Nanobody substitutions against a Tox-ART-HYD1 domain protein

Our target is a Tox-ART-HYD1 domain-containing protein from the flatworm Macrostomum lignano, possibly just one domain of it. The site lies mostly on strands, with helix and loop residues contributing. Nothing here is measured: every structure and every effect on binding is a model's prediction.

The target: MMSDAGERMLAAQEASQRPDFNGRVYSHASVYAYRSDGSGEPQVYQAVSESRAGPGGVRETRKALKDSRSREERIAVGHHIGGRGHTVERRRNTGTGQQQEDHHYDGIDESEGQQFDREWDRRAARIAFKGGARRRRRPPRRSLSAPSGHHGRQALKVTRLCGIC

The starting nanobody, our first baseline: QVQLVESGGGLVQVGGSLRLSCVVSGSDFSLYIIGWYRQAPGKRREMVADISFFDSTNYAGSVKGRFTISRDNAKKTSYLQMNNVKPEDTGVYYCRLDESRPYWGQGTQVTVSS

Folding the sequences together gives this model.
């Protein structure tokens, strides 16, 4: 059975995707898997997933994967506002260094991508969201002596060990 | 905001060594590819080296064996160690961070003289 803390974490993650969300969430998951049959290079799989969400349904996702079998690294960064999103994935062959960049759009089409990116940057800056956002020059409202309350923060960490334990 | 600041450029004699640094702020740094590019006067900006989140490196053929890229995620810094420099290594060196889109520093001048 899921604990009370686990239930609260899932609820916070679901709420963070809504456009009326008025909090902050950080999540992190990583997997490291290792296998050696003694005959050559070990097989290594590494995956990291991070997500940060803030008020207004503003989200950033980051995913990284390395697979020694396929000799591939993938790094994807996604920006989202509610159901709209733009994700850039970079794939790299570790043997040759060749790279490929792919763009994925959710709830918008490619022609809207640049406008969406500017909107994301503006919203992220207004809520002091990390991940490439620019801060706007409006510090006087926050510098008048009262620090803002901090939103709740949650992290989910998953570690999977394979053939090592 | 994401900012990249290069330092360590200057005058170096042929065959000498120089170490460039790129400090990144406003980004979580550790999940991104960071690289070094250079531009000689009148030439296009070209890749010199990059290093991935997993420390996988890539080098231009003209610098392989002479230059070494590294990163320190705790300091949010990338280094480019330039050894056995040649006149053709002269140019402005830029660091680049491949986040959701590329971010560039302002550049640092490297001049190789005999």
């Amino acid at each position: 059975m899921m604990s009370d803390a686990g239930e609260r974490m899932l609820a916070a993650q679901e709420a963070s995707q809504r456009p009326d969300f008025n909090g902050r969430v950080y999540s992190h998951a990583s997997v490291y898997a290792y296998r050696s049959d003694g005959s050559g290079e070990p097989q290594v799989y590494q995956a990291v997933s991070e997500s940060r969400a803030g008020p207004g349904g503003v989200r950033e996702t980051r995913k990284a994967l390395k697979d020694s079998r396929s000799r591939e690294e993938r790094i994807a960064v996604g920006h989202h506002i509610g159901g709209r999103g733009h994700t850039v994935e970079r794939r790299r062959n570790t043997g040759t260094g060749q790279q490929q960049e792919d763009h994925h759009y959710d709830g918008i089409d490619e022609s809207e991508g640049q406008q969406f990116d500017r909107e994301w940057d503006r919203r992220a800056a207004r809520i002091a969201f990390k991940g490439g956002a620019r801060r706007r020059r409006r510090p006087p409202r926050r510098s008048l002596s009262a620090p803002s309350g901090h939103h709740g923060r949650q992290a989910l960490k998953v570690t999977r060990l394979c053939g090592i334990c | 905001q994401v900012q990249l600041v290069e330092s360590g450029g200057g005058l170096v004699q042929v065959g000498g060594s120089l170490r460039l640094s790129c400090v990144v702020s406003g980004s979580d740094f550790s999940l991104y590819i960071i690289g070094w590019y250079r531009q000689a006067p009148g030439k296009r900006r070209e890749m010199v080296a990059d290093i991935s989140f997993f420390d996988s490196t890539n080098y231009a053929g003209s610098v392989k064996g002479r230059f070494t890229i590294s990163r320190d995620n705790a300091k949010k810094t990338s280094y480019l160690q330039m050894n056995n420099v040649k006149p053709e290594d002269t140019g402005v060196y830029y660091c680049r961070l491949d986040e959701s889109r590329p971010y560039w520093g302002q550049g640092t001048q490297v001049t190789v003289s005999s």

Numbering is sequential along each chain, rather than by an antibody scheme. Each step alters the nanobody and is compared with the baseline, the best design so far.

Step 1. We begin in CDR2 with p.Ser52Asp + p.Ser56Tyr. Ser52 hydrogen-bonds to target Glu73, and the backbone of Ser56 to target Arg92. The pair is predicted to be very harmful. No reliable pose emerges; an acid beside Glu73 may be repelled.

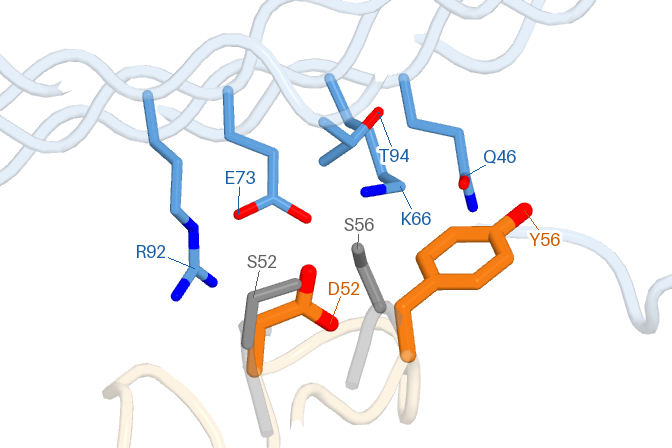
Here p.Ser52Asp + p.Ser56Tyr appears near target Glu73 and Arg92, with old side chains gray, new ones orange and target residues blue. Each close-up shows one of several predicted models, with close polar atoms joined by dashes; the description keeps to bonds found in a majority of the models.

Step 2. Now p.Gly26Tyr + p.Ser52Glu changes a CDR1 glycine without steady contact and the serine bonded to target Glu73. Predicted affinity falls sharply. The binding mode is uncertain, and like charges are again a suspect.

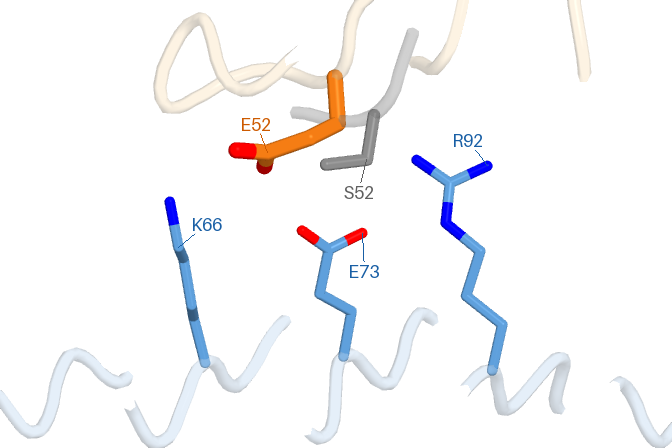
We see p.Ser52Glu with target Lys66, Glu73 and Arg92.

Step 3. In CDR3, p.Pro102Glu + p.Tyr103His replaces residues with no steady hold on the target. The modelled interface deteriorates. The newcomers make no steady contact either, but the pose shifts: binder Tyr32 gains a hydrogen bond to target Lys130, while contacts with target Val77 and Arg90 are lost. The effect seems indirect, perhaps through loop shape.

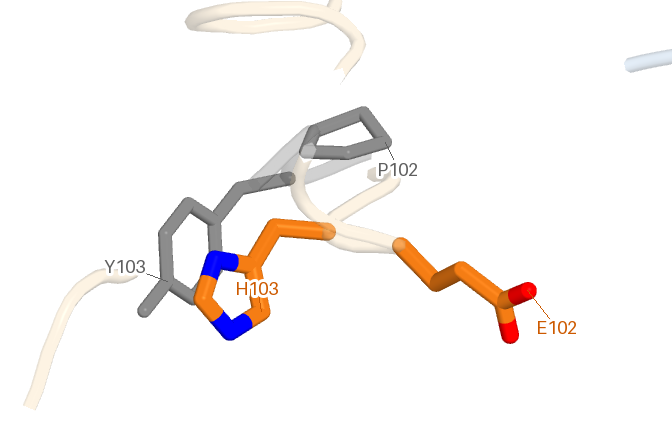
For p.Pro102Glu + p.Tyr103His, the old binder is overlaid on the new pose, with no target residue close enough to draw.

Step 4. Consider p.Tyr32Phe + p.Phe53Ile + p.Phe54Ile. In CDR1, Tyr32 rests against target Arg62 and Val77; in CDR2, the phenylalanines cover a target patch around Val48, Ala64 and Lys66. The modelled interface deteriorates badly, leaving no dependable pose. Branched isoleucines may fit poorly here, though no substitution is isolated.

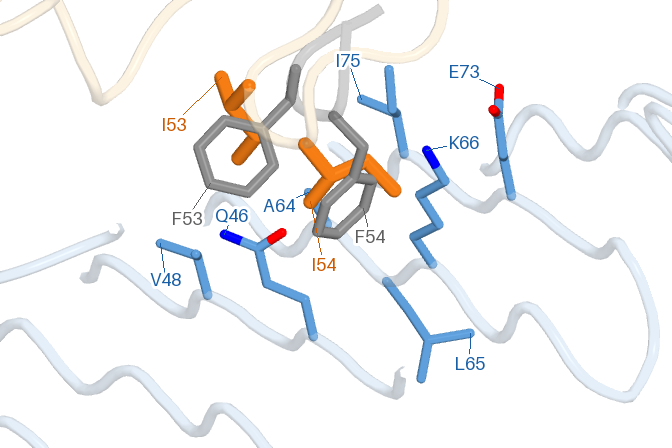
This is p.Phe53Ile + p.Phe54Ile beside target Val48, Ala64 and Lys66.

Step 5. With p.Asp50Gln + p.Ser52His, we alter CDR2's salt bridge to target Arg92 and its hydrogen bond to target Glu73. Predicted affinity falls. In a shifted pose, Gln50 only grazes target Gln99, and His52 leans on Arg92. Losing the charge pair is a plausible cause.

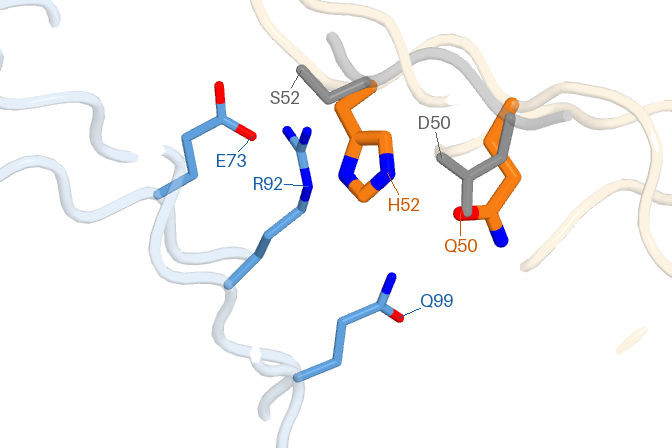
Target Glu73, Arg92 and Gln99 accompany p.Asp50Gln + p.Ser52His.

Step 6. Next comes p.Ile33Phe + p.Asp50Lys. CDR1's Ile33 touches target Ile75, and Asp50 pairs with target Arg92. This is predicted to be severely harmful. The model cannot place the nanobody with confidence; lysine may repel Arg92, and the ring may crowd Ile75.

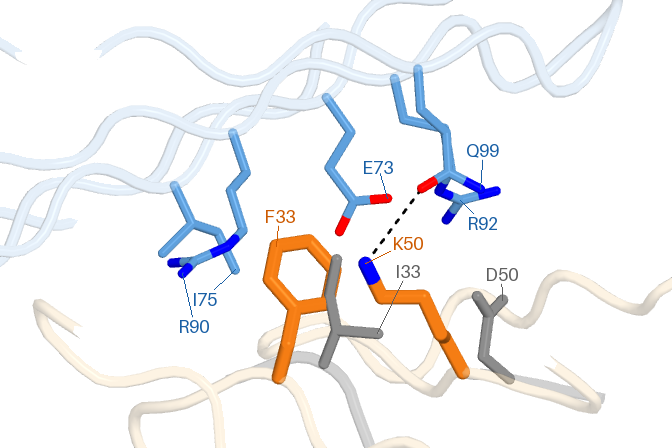
The view shows p.Ile33Phe + p.Asp50Lys near target Ile75 and Arg92.

Step 7. In p.Tyr32Gln + p.Ser52Trp, the outgoing tyrosine touches target Arg62 and Val77, and the serine bonds to target Glu73. The modelled interface improves, giving a new baseline. Gln32 keeps Arg62, while Trp52 spreads across target Glu73 to Ile75 and Arg90 to Arg92. The pose shifts, and binder Asp28 loses its bridge to Arg62. Tryptophan's broad ring plausibly helps by covering the hydrocarbon parts of long side chains.

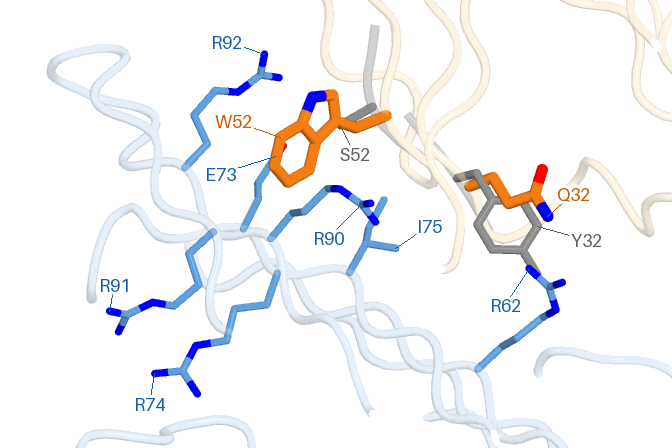
Around p.Tyr32Gln + p.Ser52Trp are target Arg62, Glu73, Ile75 and Arg92.

Step 8. Take p.Gln32Trp + p.Trp52Gln, which swaps the glutamine against target Arg62 with the tryptophan spanning target Ile75 and Arg92. Predicted affinity falls steeply. No trustworthy pose remains; since composition is unchanged, placement seems to matter.

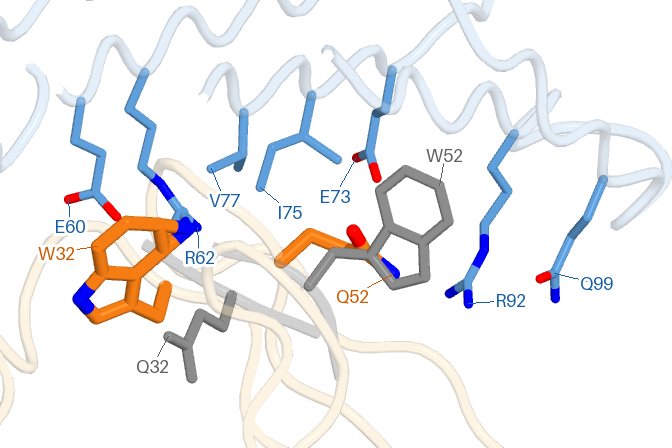
We see p.Gln32Trp + p.Trp52Gln with target Arg62, Ile75 and Arg92.

Step 9. In CDR3, p.Asp98Tyr + p.Ser100Phe replaces residues touching target Arg90 and His79, respectively. The pair is predicted to be helpful and becomes the baseline. Tyr98 stays against Arg90, while Phe100 reaches target Val77, His79, His86, Val88 and Asp117. Those valines and histidines likely suit a ring that covers more than serine can.

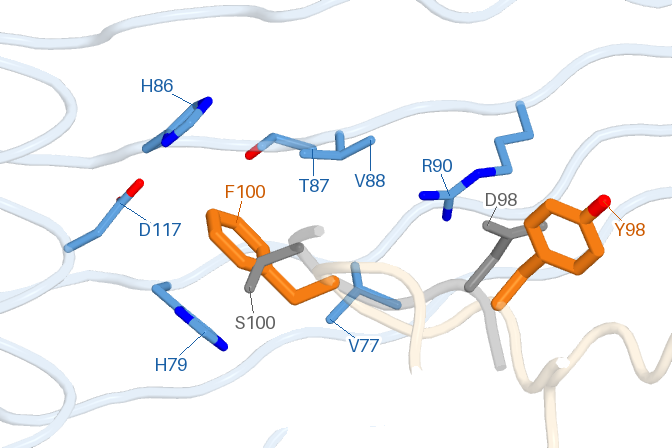
Here p.Asp98Tyr + p.Ser100Phe faces target Val77, His79, Val88 and Arg90.

Step 10. We turn to p.Ser30Gln + p.Phe54Asp + p.Tyr98Asp. CDR1's Ser30 brushes target Glu50 and Arg62, Phe54 covers target Gln46 to Val48 and Ala64 to Lys66, and Tyr98 meets target Arg90. Predicted affinity holds about level, so the baseline stays. Asp54 forms a salt bridge with Lys66, though close to target Glu73, and binder Phe53 moves onto target Leu65 and Lys66. These gains may offset the missing ring.

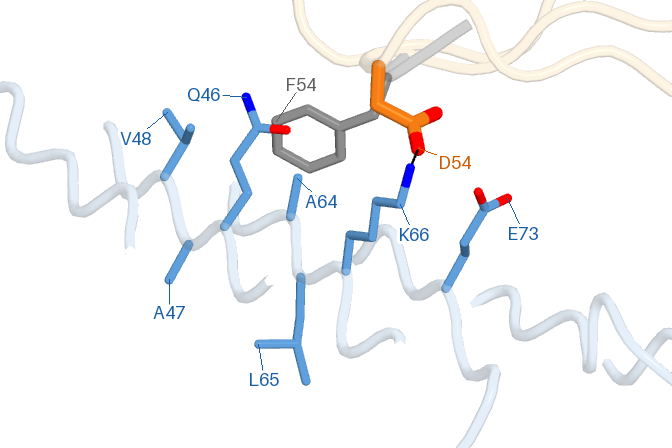
This is p.Phe54Asp among target Val48, Ala64, Lys66 and Glu73.

Step 11. With p.Trp52Ser + p.Tyr98Asp, we remove the rings lying against target Glu73 to Ile75 and Arg90 to Arg92. This is predicted to be harmless, but does not displace the baseline. Ser52 regains its hydrogen bond to Glu73. Tryptophan thus looks dispensable here, although Asp98 could be masking a cost.

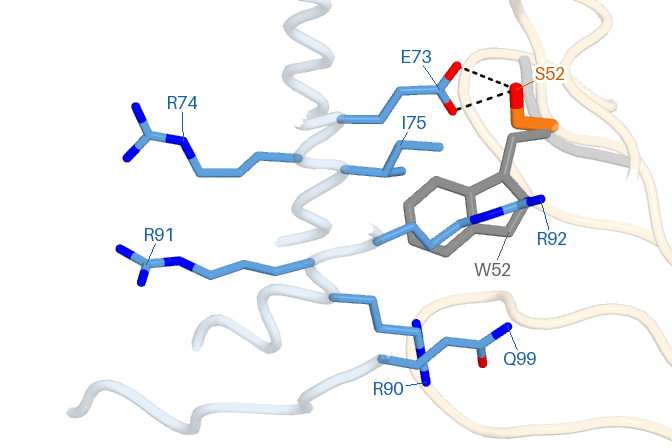
Target Glu73, Ile75 and Arg92 surround p.Trp52Ser.

Step 12. Now p.Phe29Gln + p.Gln32His + p.Tyr98Asp. CDR1's Phe29 has no steady contact, Gln32 skims target Arg62 and Ile75, and Tyr98 touches target Arg90. Predicted affinity rises, and all three substitutions enter the baseline. Asp98 now forms a salt bridge with Arg90, and binder Ser30 hydrogen-bonds to target Glu50. Gln29 and His32 contact little, yet Asp98 brought no net gain in steps 10 and 11, so CDR1 may contribute indirectly.

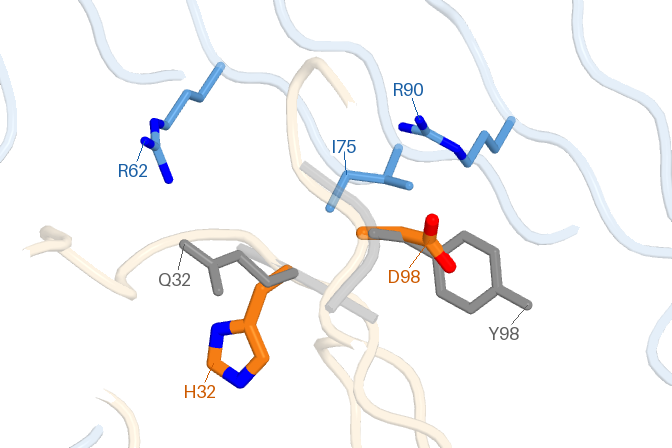
We see p.Gln32His + p.Tyr98Asp with target Arg62, Ile75 and Arg90.

Step 13. Consider p.Asp28Ser + p.Asp55Gly + p.Phe100Ser. CDR1's Asp28 pairs with target Arg52, CDR2's Asp55 has no steady partner, and Phe100 covers the target's valine and histidine patch. The modelled interface deteriorates. Ser28 scarcely reaches Arg52, and Ser100 keeps only target Val77. Either the lost salt bridge or the lost ring could be responsible.

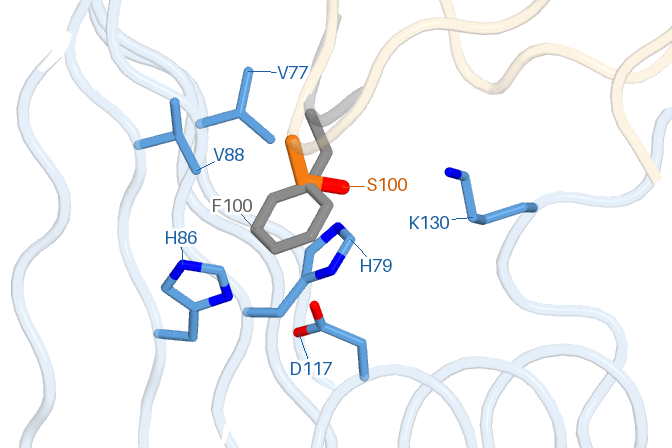
Here p.Phe100Ser sits by target Val77, His79, His86 and Val88.

Step 14. In CDR1, p.Gly26Gln + p.Ser30Trp changes a glycine lacking steady contact and the serine bonded to target Glu50. Predicted affinity is essentially unchanged, as is the baseline. Trp30 lies against target Arg138 and Pro139, perhaps trading a hydrogen bond for comparable packing.

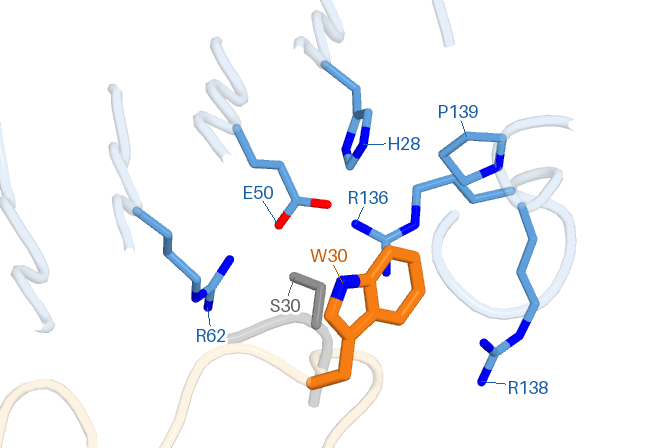
This is p.Ser30Trp with target Glu50, Arg138 and Pro139.

Step 15. Next, p.Gly26Ser + p.Pro102Gly alters that same glycine and a CDR3 proline just grazing target Arg90. The pair is predicted to be harmless, and we keep the baseline. Binder Leu31 loses target Val48, but the new residues engage as little as the old, probably explaining the tolerance.

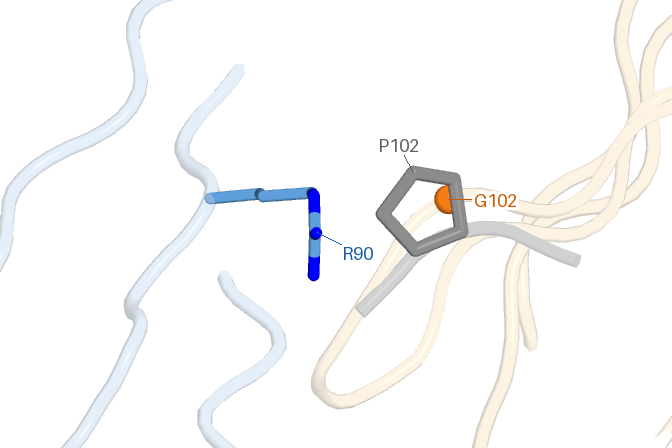
Target Arg90 is drawn beside p.Pro102Gly.

Step 16. In CDR2 we have p.Trp52Phe + p.Phe54Asp + p.Ser56Phe. Trp52 spans target Ile75 and Arg92, Phe54 covers the target's Ala64 patch, and Ser56 hydrogen-bonds to target Glu73 and Arg92. Predicted affinity falls heavily, and the pose is unresolved. Asp54 was tolerated earlier, so suspicion falls on the new phenylalanines or the combination; Phe56 cannot make serine's side-chain bonds.

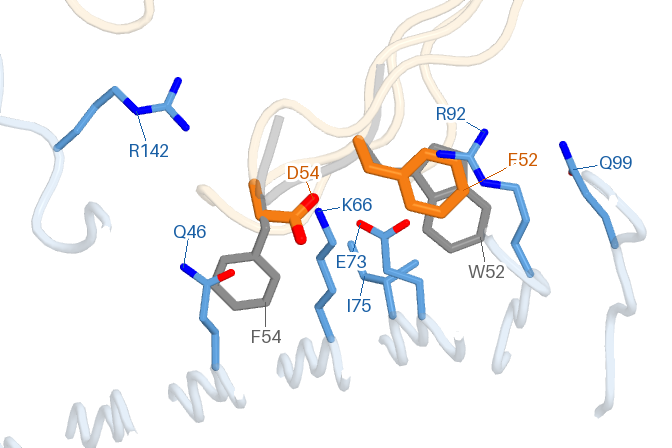
Overlaid on the earlier pose, p.Trp52Phe + p.Phe54Asp appears near target Lys66, Glu73 and Arg92.

Step 17. With p.Trp52Glu + p.Phe54Glu, acids replace the rings against target Glu73 and Ala64, respectively. This is predicted to be very harmful. No credible pose results, plausibly because packing is lost while negative charge gathers near Glu73.

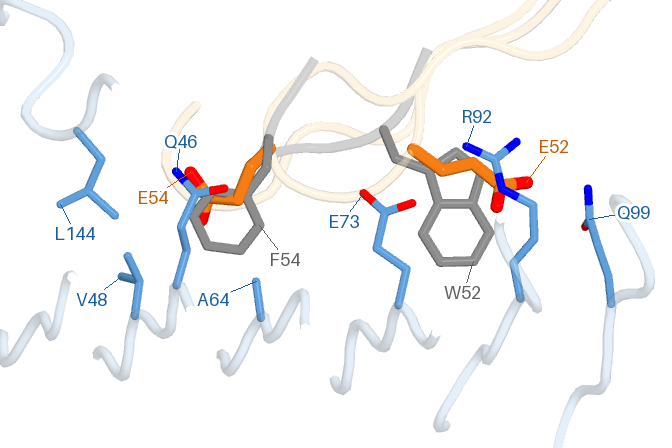
Overlaid on the earlier pose, p.Trp52Glu + p.Phe54Glu appears near target Val48, Ala64 and Glu73.

The best design comes from step 12 and carries p.Phe29Gln + p.Tyr32His + p.Ser52Trp + p.Ser100Phe relative to the start. Its predicted affinity is far higher, and its interface is modelled with confidence.

Its sequence: QVQLVESGGGLVQVGGSLRLSCVVSGSDQSLHIIGWYRQAPGKRREMVADIWFFDSTNYAGSVKGRFTISRDNAKKTSYLQMNNVKPEDTGVYYCRLDEFRPYWGQGTQVTVSS

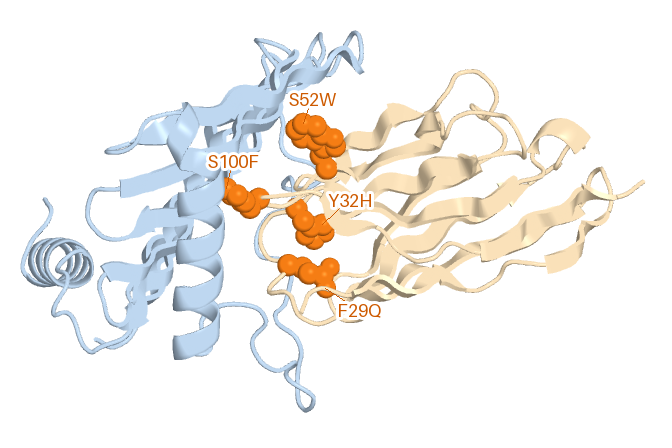
The whole complex shows the target pale blue, the binder pale orange and side chains differing from the start as orange spheres.

So what does this target want? The predictions favor acids facing its arginines: binder Asp28, Asp50, Asp98 and Glu99 pair with target Arg52, Arg92, Arg90 and Arg62, respectively. Binder Arg101 supplies the opposite charge for target Asp121.

They also favor hydrophobic cover: binder Phe100 over target Val77, His79 and Val88, binder Phe53 and Phe54 around target Val48 and Ala64, and binder Ile33 against target Ile75. Binder position 52 suits tryptophan, although serine can serve, and serine at 56 hydrogen-bonds to target Glu73 and Arg92.

They argue against acids at binder position 52, giving up Asp50, and replacing several CDR2 contact residues together. Since every step combines substitutions, each single-position preference remains an inference.